Target, the fimbrial protein MyfA of Yersinia enterocolitica: EPTVINSKDISATKTVKEGGSFSVEFKATENEIVSGKLDADTPAFHLVMSDSGEHKGWNVRPTGASEGGQMVSADGTRVDLHTNELSWDNDHWWIDDGSERVEATFFLAAGDEVKAGEYQFTGRVEEYVE

Starting nanobody: ELQLVESGGGLVQAGGSLTVSCAASGFKNKNNARGWSRQAPGKERELVAAITGRGTATYADTVKGRFTISRDNAKNTLYLQMNSLKPEDTAMYYCAAETTGRPGNPFEALDYWGQGTQVTVSG

This is the structural model for those sequences.
């Protein structure tokens, strides 16, 4: 029969998150952009779309002043956004990709003339199953 | 390495039909727009037809109603069915692809080109 000569209690917590963890993160990239003609494709925004649930793909729809896929300044200056990860059809970007995580970088094209200003992009992410 | 390889060109009589095809390989996003352009001797290259990954087609006025663009995304293959051919359709036909997701008309999105296949319409 063992004789207990020392003891210590142990405890830990494990969090179980709710299922269906749909999330979207959209933010300006960290790089500085200087006005003038761009020497190279220049990142402007980064998007992450996530869902561990089953899905077929994603739409990214520009809204408001950004309709047409542009970032827009207060004085109405518009600059096209491009991305290598999504395709454009009519009025939105899209991708058939059932992966849990899809990332896209939106960039200004090399050769574009960009006026100084504060530019905004607004849009809506839609997850679809068919 | 990106490749667009055209095939199916040839000699055909006026009023006839011909299908040209394009096999694509090496493209990261297989759902981007595809299209066809053509260049006749001594002329500038002109866009003929384009199609989005979801199947929306756009045509030049000179071919509308006679040409049909289609794609098989599973085979990564693009087709152009040309009917009611005229001598002025004689040209080198180039397959084209979009390499980036650019907003706008699919004709404006095409930025990569194949080597071409010759179509000659006699009569």
């Amino acid at each position: 029969e063992p004789t207990v000569i020392n003891s210590k209690d142990i405890s830990a917590t494990k969090t179980v998150k709710e299922g269906g963890s749909f999330s979207v993160e959209f933010k300006a990239t960290e790089n500085e952009i200087v006005s003038g003609k761009l020497d190279a494709d220049t990142p402007a925004f980064h998007l992450v779309m996530s869902d561990s649930g089953e899905h077929k793909g994603w739409n990214v729809r520009p809204t408001g002043a950004s309709e047409g896929g542009q970032m827009v300044s207060a004085d109405g200056t518009r600059v096209d956004l491009h991305t290598n990860e999504l395709s454009w059809d009519n009025d939105h970007w899209w991708i058939d990709d059932g992966s849990e995580r899809v990332e896209a970088t939106f960039f200004l094209a090399a050769g574009d003339e960009v006026k100084a200003g504060e530019y905004q992009f607004t849009g809506r992410v839609e997850e679809y199953v068919e | 390495e990106l490749q667009l390889v055209e095939s199916g060109g040839g000699l055909v009589q006026a009023g006839g039909s011909l299908t040209v095809s394009c096999a694509a390989s090496g493209f990261k996003n297989k759902n981007n727009a595809r299209g066809w352009s053509r260049q006749a001797p001594g002329k500038e290259r002109e866009l003929v037809a384009a199609i989005t990954g979801r199947g929306t087609a756009t045509y030049a006025d000179t071919v509308k109603g006679r040409f049909t663009i289609s794609r098989d995304n599973a085979k990564n293959t693009l087709y152009l069915q040309m009917n009611s051919l005229k001598p002025e359709d004689t040209a080198m036909y180039y397959c084209a692809a979009e390499t980036t997701g650019r907003p706008g008309n699919p004709f404006e999105a095409l930025d990569y080109w194949g080597q071409g296949t010759q179509v000659t319409v006699s009569g």

The site lay on MyfA strands and loops, mainly from Asp80 to Trp94. The nanobody's CDR1 sat against target Ser87 and Trp94, CDR2 around target Asp89, and CDR3 by target His82, Thr83, Trp88 and Trp93. All structures and binding changes were computed from predicted interfaces, not measured. Numbering is sequential along each chain rather than by an antibody scheme, and every substitution was in the nanobody.

The first mutant changed glycine 101 to proline and proline 103 to arginine in CDR3. The Gly101 backbone had hydrogen-bonded to MyfA Thr83 and Trp93, while Pro103 had rested on target Gly69, Trp88 and Trp93. The predicted effect was negative, and no reliable pose emerged. Proline lacks a backbone NH and may have disrupted the bonding at 101, though either substitution could have been responsible.

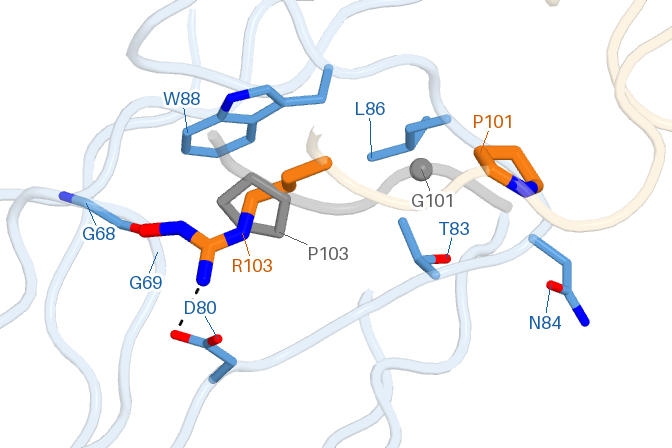
Positions 101 and 103 (old side chains gray, new proline and arginine orange) with MyfA Asp80, Thr83 and Trp88 (blue). Throughout, dashed lines are the polar contacts of just the one model drawn; only those that persist from model to model count as bonds in the text.

Glycine 53 to methionine and arginine 54 to leucine in CDR2 came with arginine 102 to serine. Gly53 had grazed MyfA Trp94, and Arg102 had lain against target His82. Arg54 had hydrogen-bonded to target Asn59, His92 and Tyr128. This mutant was predicted to bind more weakly and could not be placed with confidence. Leucine cannot replace arginine's side-chain hydrogen bonds, which was one plausible cost.

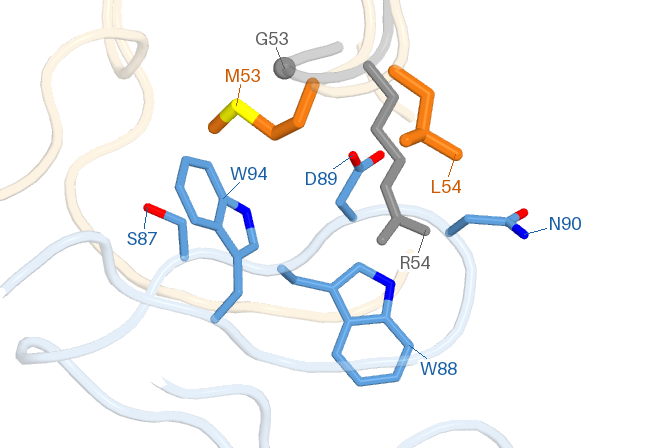
Arginine 54 to leucine and glycine 53 to methionine near MyfA Asp89 and Trp94, with the parent overlaid on the new pose.

Threonine 100 to aspartate was paired with glycine 101 to tryptophan. Thr100 had brushed MyfA His82, Thr83, Asn84 and Phe107, beside the backbone bonds of Gly101. The modelled interface deteriorated, leaving the pose uncertain. A bulky indole may not have fitted where the two backbones met.

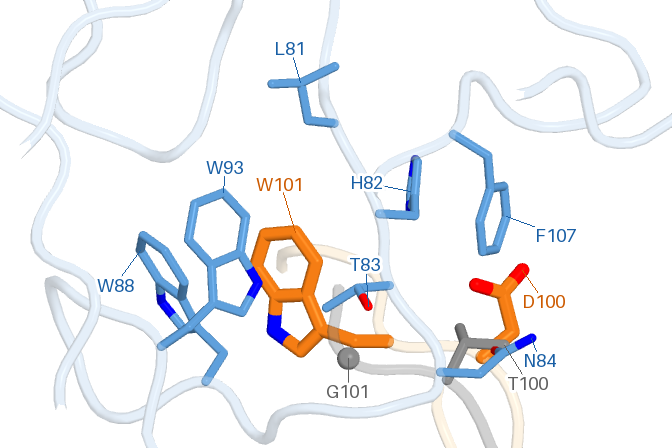
Glycine 101 to tryptophan and threonine 100 to aspartate beside MyfA His82, Thr83 and Trp93.

Another mutant combined asparagine 31 to methionine in CDR1 with arginine 102 to leucine and glycine 104 to methionine. The old residues had touched MyfA Trp94, His82 and, faintly, Trp88, respectively. The set was predicted to impair binding. Without a dependable pose, the loss could not be traced to any one of the new hydrophobic side chains.

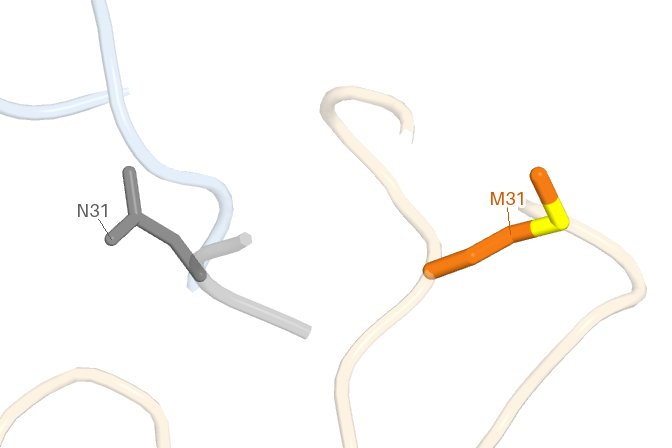
Asparagine 31 to methionine, with the parent overlaid on the new pose.

Arginine 54 to leucine was next joined by threonine 100 to histidine and glycine 104 to arginine. Besides its hydrogen bonds, Arg54 had leaned on MyfA Asp89 and Trp94; the other two had made only glancing contacts. Predicted binding weakened, and the placement was unreliable. Losing the Arg54 network was again a possible cause, though not an isolated one.

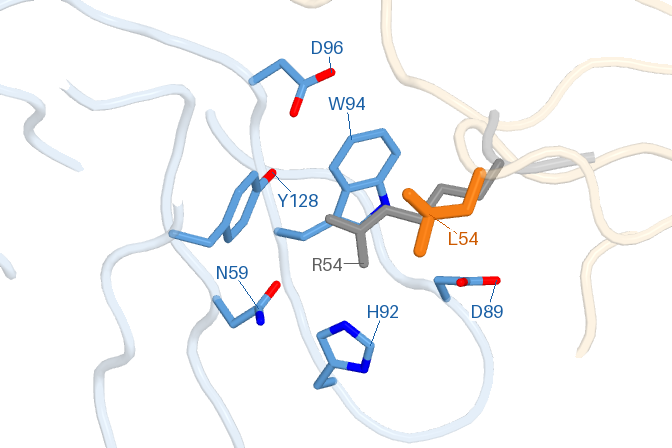
Arginine 54 to leucine among MyfA Asn59, His92, Trp94 and Tyr128.

Proline 103 to valine, made alone, replaced the ring that sat against MyfA Gly69, Trp88 and Trp93. The predicted effect was negative, with no trustworthy pose. Since valine is also small and nonpolar, proline's shape or its restraint of the backbone probably mattered.

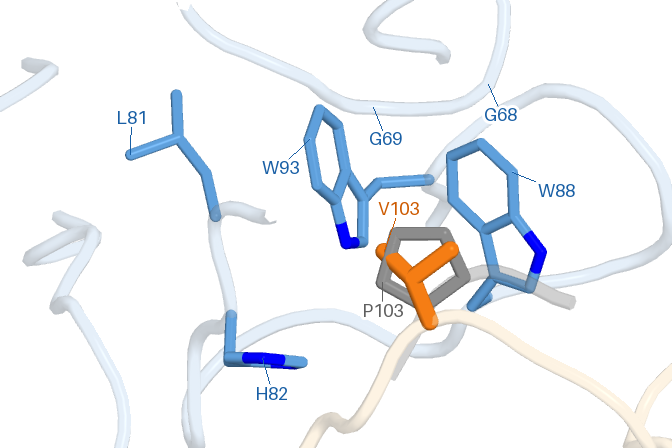
Proline 103 to valine beside MyfA Gly69, Trp88 and Trp93.

Glutamate 98 to glutamine and alanine 109 to valine altered two CDR3 residues that had no lasting contact with MyfA. The modelled interface improved greatly, and this mutant became the parent. Neither new residue engaged the target, but Arg102 gained a salt bridge to MyfA Asp80, Thr100 a hydrogen bond to MyfA His82, and Asn29 one to the backbone of MyfA Leu86. Removing a charge, adding a branched side chain, or both may have settled the loop into a better shape.

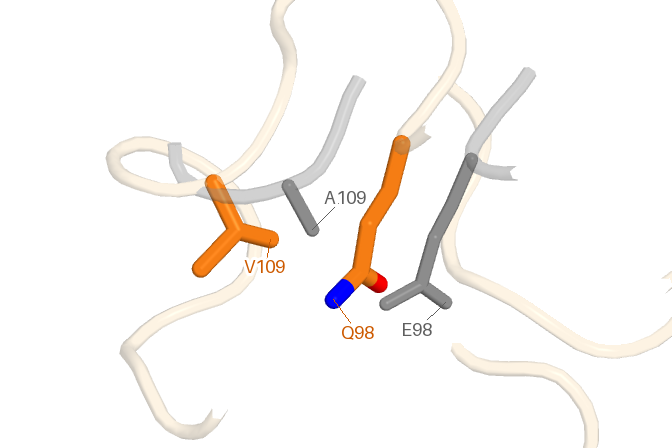
Glutamate 98 to glutamine and alanine 109 to valine in the nanobody.

On that parent, threonine 52 to lysine, arginine 54 to phenylalanine and arginine 102 to tyrosine were made together. Thr52 had skimmed MyfA Asp89, Arg54 had kept its hydrogen bonds, and Arg102 had paired with target Asp80. The mutant was predicted to bind far more weakly and had no convincing pose. Aromatic rings probably could not stand in for the arginines' charge and hydrogen bonding.

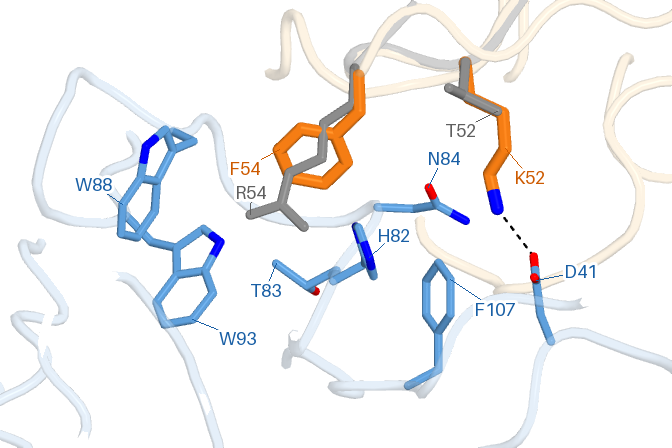
Arginine 54 to phenylalanine and threonine 52 to lysine near MyfA His82, Trp88 and Trp93, with the parent overlaid on the new pose.

Glycine 101 to arginine and arginine 102 to serine shifted a positive charge one place along CDR3. Gly101 had bonded to MyfA Thr83 and Trp93, and Arg102 had contacted target Asp80 and His82. The predicted effect was strongly negative. The pose was unresolved, but an arginine at 101 may have crowded the backbone pairing without restoring the salt bridge.

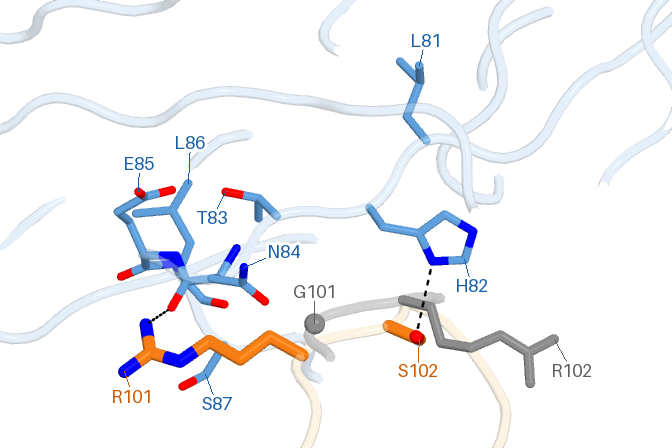
Glycine 101 to arginine and arginine 102 to serine by MyfA His82, Thr83 and Asn84.

The next mutant carried asparagine 32 to arginine, arginine 54 to tryptophan and threonine 100 to serine. All three old residues had made hydrogen bonds, including Asn32 to MyfA Ser87 and Thr100 to MyfA His82. The modelled interface deteriorated sharply, and no secure placement remained. Disturbing polar contacts in all three loops at once was a likely reason.

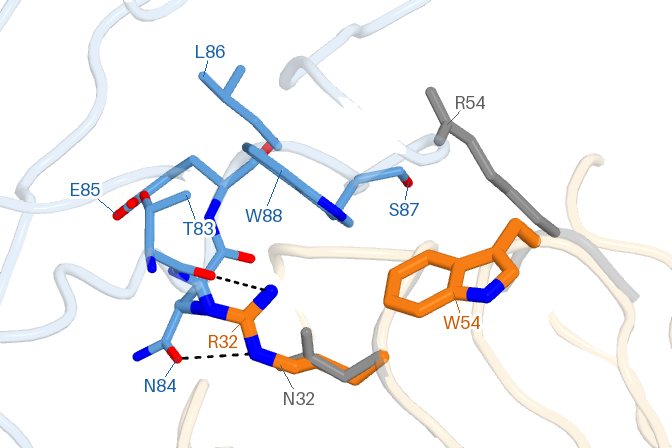
Arginine 54 to tryptophan and asparagine 32 to arginine near MyfA Thr83 through Trp88, with the parent overlaid on the new pose.

Asparagine 105 to proline changed a CDR3 residue with no persistent target contact. It was predicted to improve binding slightly and was carried forward into the parent. Pro105 made no steady contact either, so any benefit may have come from stiffening the loop.

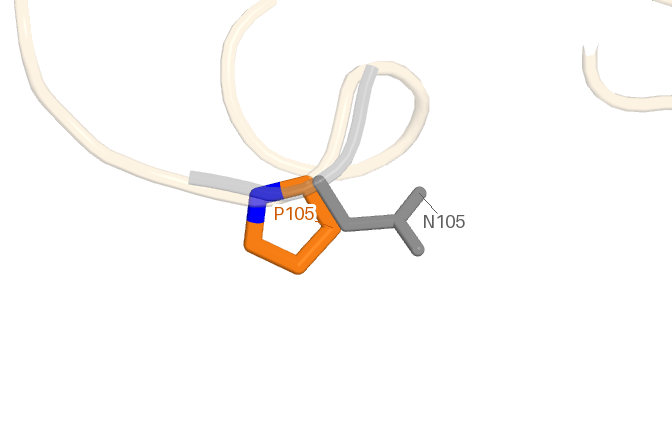
Asparagine 105 to proline in the nanobody.

Lysine 28 to threonine in CDR1 was then combined with glycine 101 to proline and proline 103 to arginine. Lys28 had just reached MyfA Asn84, Gly101 had held its backbone bonds, and Pro103 had nestled against target Gly68, Gly69, Trp88 and Trp93. Much weaker binding was predicted, without a reliable pose. The same CDR3 pair had appeared in the first mutant, making it the likelier cause.

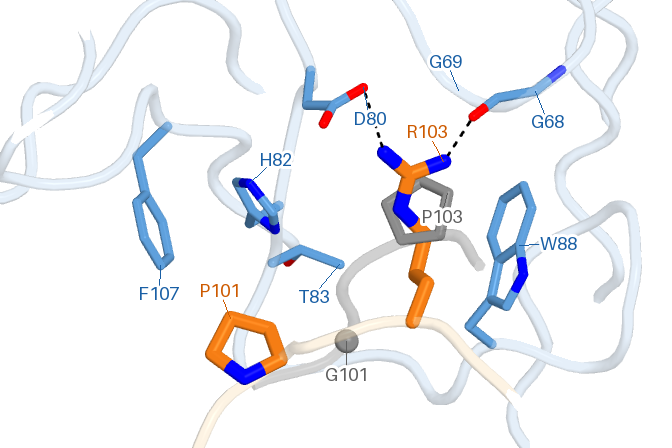
Proline 103 to arginine and glycine 101 to proline by MyfA Gly69, Asp80 and Thr83.

Lysine 28 to threonine was also tried with glutamate 108 to aspartate. Lys28 had grazed MyfA Asn84, and Glu108 in CDR3 had had no regular target partner. The predicted effect was neutral, so the parent stayed. Neither new residue held a contact, although Asn29 gained a hydrogen bond to the backbone of target Asn84. Both old side chains appeared dispensable.

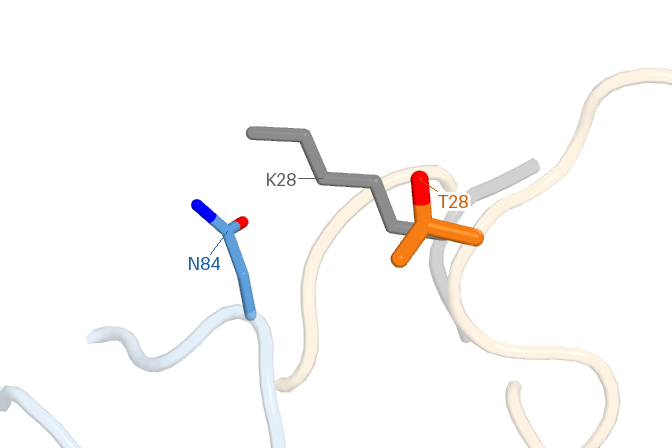
Lysine 28 to threonine near MyfA Asn84.

Arginine 102 to leucine and proline 103 to isoleucine replaced the partner of MyfA Asp80 and the ring lying on the target's glycines and tryptophans. The pair was predicted to impair binding severely. Leu102 lay against target His82 and Phe107, while Ile103 kept much of proline's packing and bonded through its backbone to target His82. However, the salt bridge vanished, as did the hydrogen bonds from Thr100 to target His82 and from Asn29 to target Leu86. Nonpolar contact apparently did not repay those polar losses.

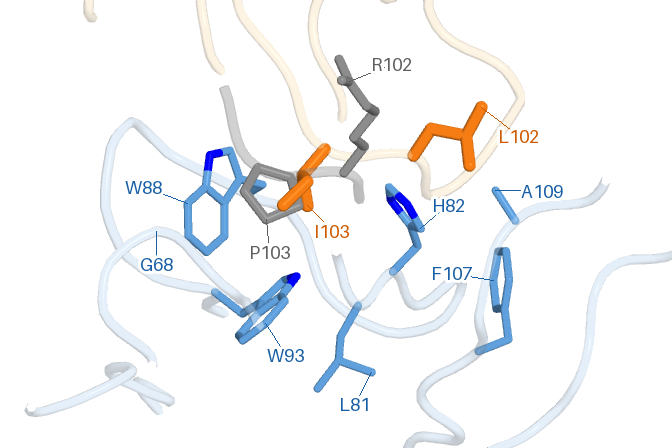
Proline 103 to isoleucine and arginine 102 to leucine among MyfA His82, Trp88, Trp93 and Phe107.

Threonine 100 to asparagine, proline 103 to arginine and proline 105 to aspartate followed. Thr100 had contacted MyfA His82 and Phe107, Pro103 had occupied the glycine and tryptophan patch, and Pro105 had lacked a steady partner. The modelled interface deteriorated. Arg103 nevertheless formed a salt bridge with target Asp80 and hydrogen bonds to the backbones of target Gly68, Gly69 and Leu81. Asn100 only brushed target Asn84, and Thr52 lost its hold on target Asp89, which may have outweighed the gains.

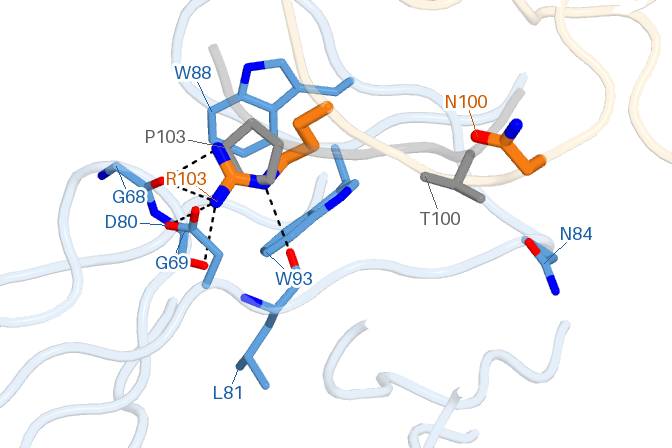
Proline 103 to arginine and threonine 100 to asparagine with MyfA Gly68, Gly69, Asp80 and Asn84.

Glycine 55 to arginine in CDR2 came with glutamine 98 to leucine and proline 105 to asparagine, a reversion. None of the old residues had consistently touched MyfA. The mutant was predicted to bind far more tightly and became the parent. The new residues made no stable target contacts either, but Thr100 now pressed against target His82, and Pro103 gained contact with target Asp80 while leaving target Trp93. These small shifts did not explain so large a gain. A less polar residue at 98 might have supported CDR3, but its contribution was never isolated.

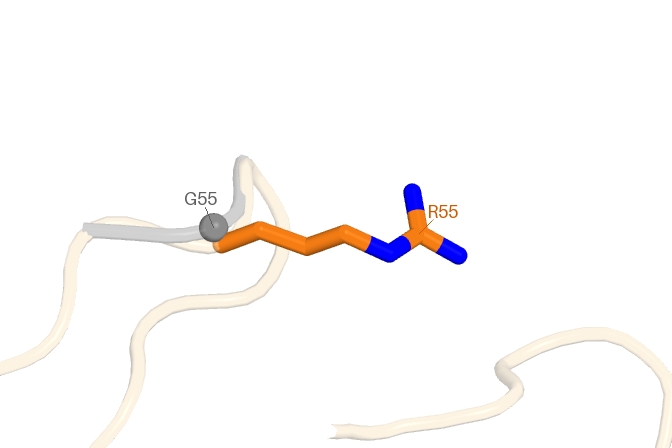
Glycine 55 to arginine in the nanobody.

Threonine 100 to serine removed one methyl group from a residue that had hydrogen-bonded to MyfA His82 and fitted against both that histidine and target Phe107. The predicted effect was negative. Ser100 kept the hydrogen bond but lost the packing, and more distant contacts also went, including the bond from Arg54 to target Asn59. The methyl probably helped seat the loop against the two rings.

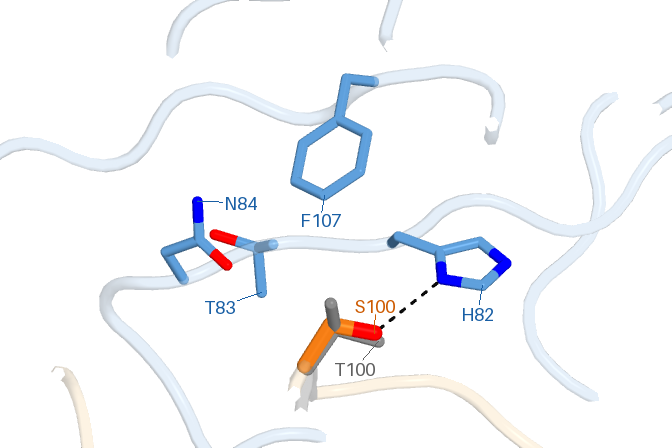
Threonine 100 to serine beside MyfA His82 and Phe107.

Threonine 56 to arginine in CDR2 accompanied threonine 100 to tyrosine. Thr56 had lightly touched MyfA Asp89, and Thr100 had sat against target His82 and Phe107. Predicted binding was much weaker. Arg56 gained a salt bridge to target Asp89, and Tyr100 lay on target His82, Asn84 and Phe107, but the hydrogen bond at 100 and the bridge from Arg102 to target Asp80 were lost. The larger ring may have displaced CDR3, although neither substitution was tested alone.

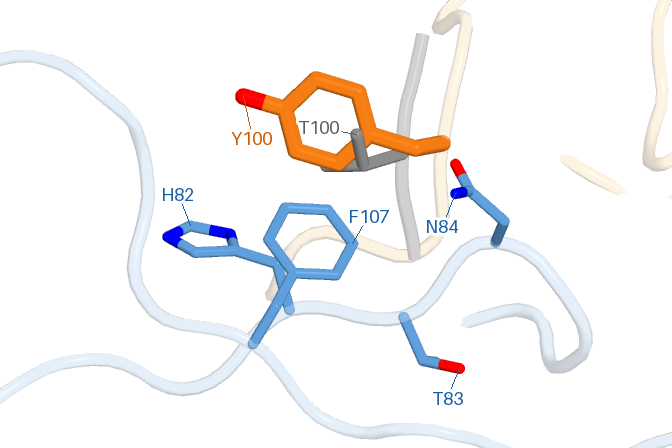
Threonine 100 to tyrosine beside MyfA His82, Asn84 and Phe107.

Lysine 28 to proline and arginine 34 to lysine in CDR1 were combined with glutamate 108 to aspartate. Only Lys28 had made steady target contact, with MyfA Asn84. Predicted binding was essentially unchanged, and the parent was retained. Pro28 kept that contact, while Thr52 and Arg54 lost packing against target Asp89 and Arg54 reached target Pro2. Position 28 again seemed tolerant.

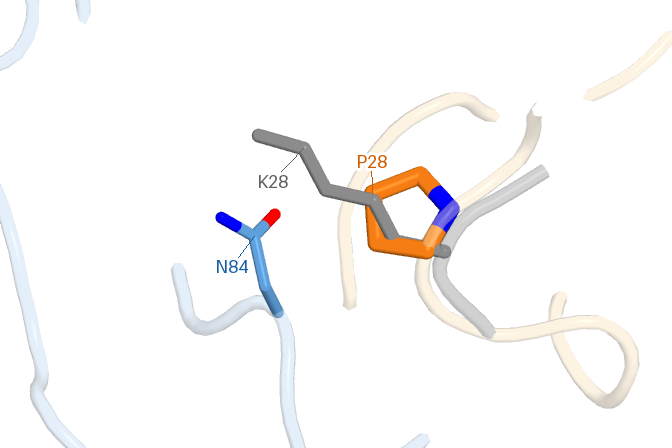
Lysine 28 to proline next to MyfA Asn84.

The best design overall carried glycine 55 to arginine, glutamate 98 to leucine and alanine 109 to valine, and was predicted to bind far more tightly than the starting nanobody.

Its sequence: ELQLVESGGGLVQAGGSLTVSCAASGFKNKNNARGWSRQAPGKERELVAAITGRRTATYADTVKGRFTISRDNAKNTLYLQMNSLKPEDTAMYYCAALTTGRPGNPFEVLDYWGQGTQVTVSG

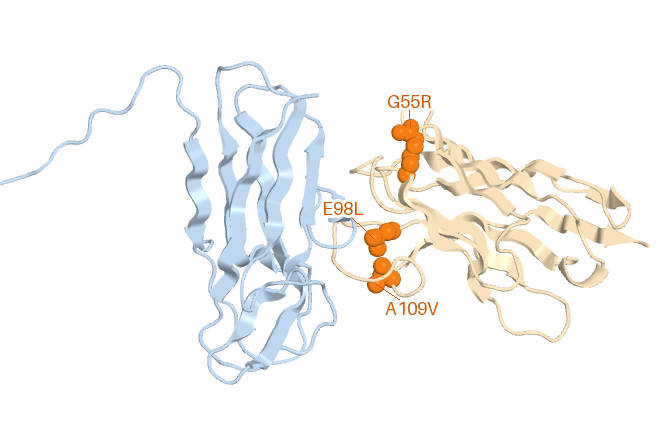
The whole final complex, with MyfA pale blue, the nanobody pale orange and side chains that differ from the start as orange spheres.

Taken together, the predictions favored keeping the CDR3 segment from 100 to 103 intact. Threonine at 100 supplied both a hydrogen bond to MyfA His82 and compact packing against it and target Phe107. Glycine at 101 paired its backbone with target Thr83, arginine at 102 reached target Asp80, and proline at 103 fitted against target Gly68, Gly69 and Trp88. In CDR2 they favored arginine at 54, bonding to target Asn59, His92 and Tyr128. Thr52 at target Asp89, and Asn29, Asn31 and Asn32 around target Ser87, completed the polar contacts. Among these positions, only 100 and 103 were tested singly.

The predictions disfavored trading the arginines at 54 and 102 for hydrophobic or aromatic residues, adding bulk at 101, or resizing Thr100, even when new contacts appeared. The large predicted gains came from substitutions outside the contact surface, which probably helped present the side chains already there.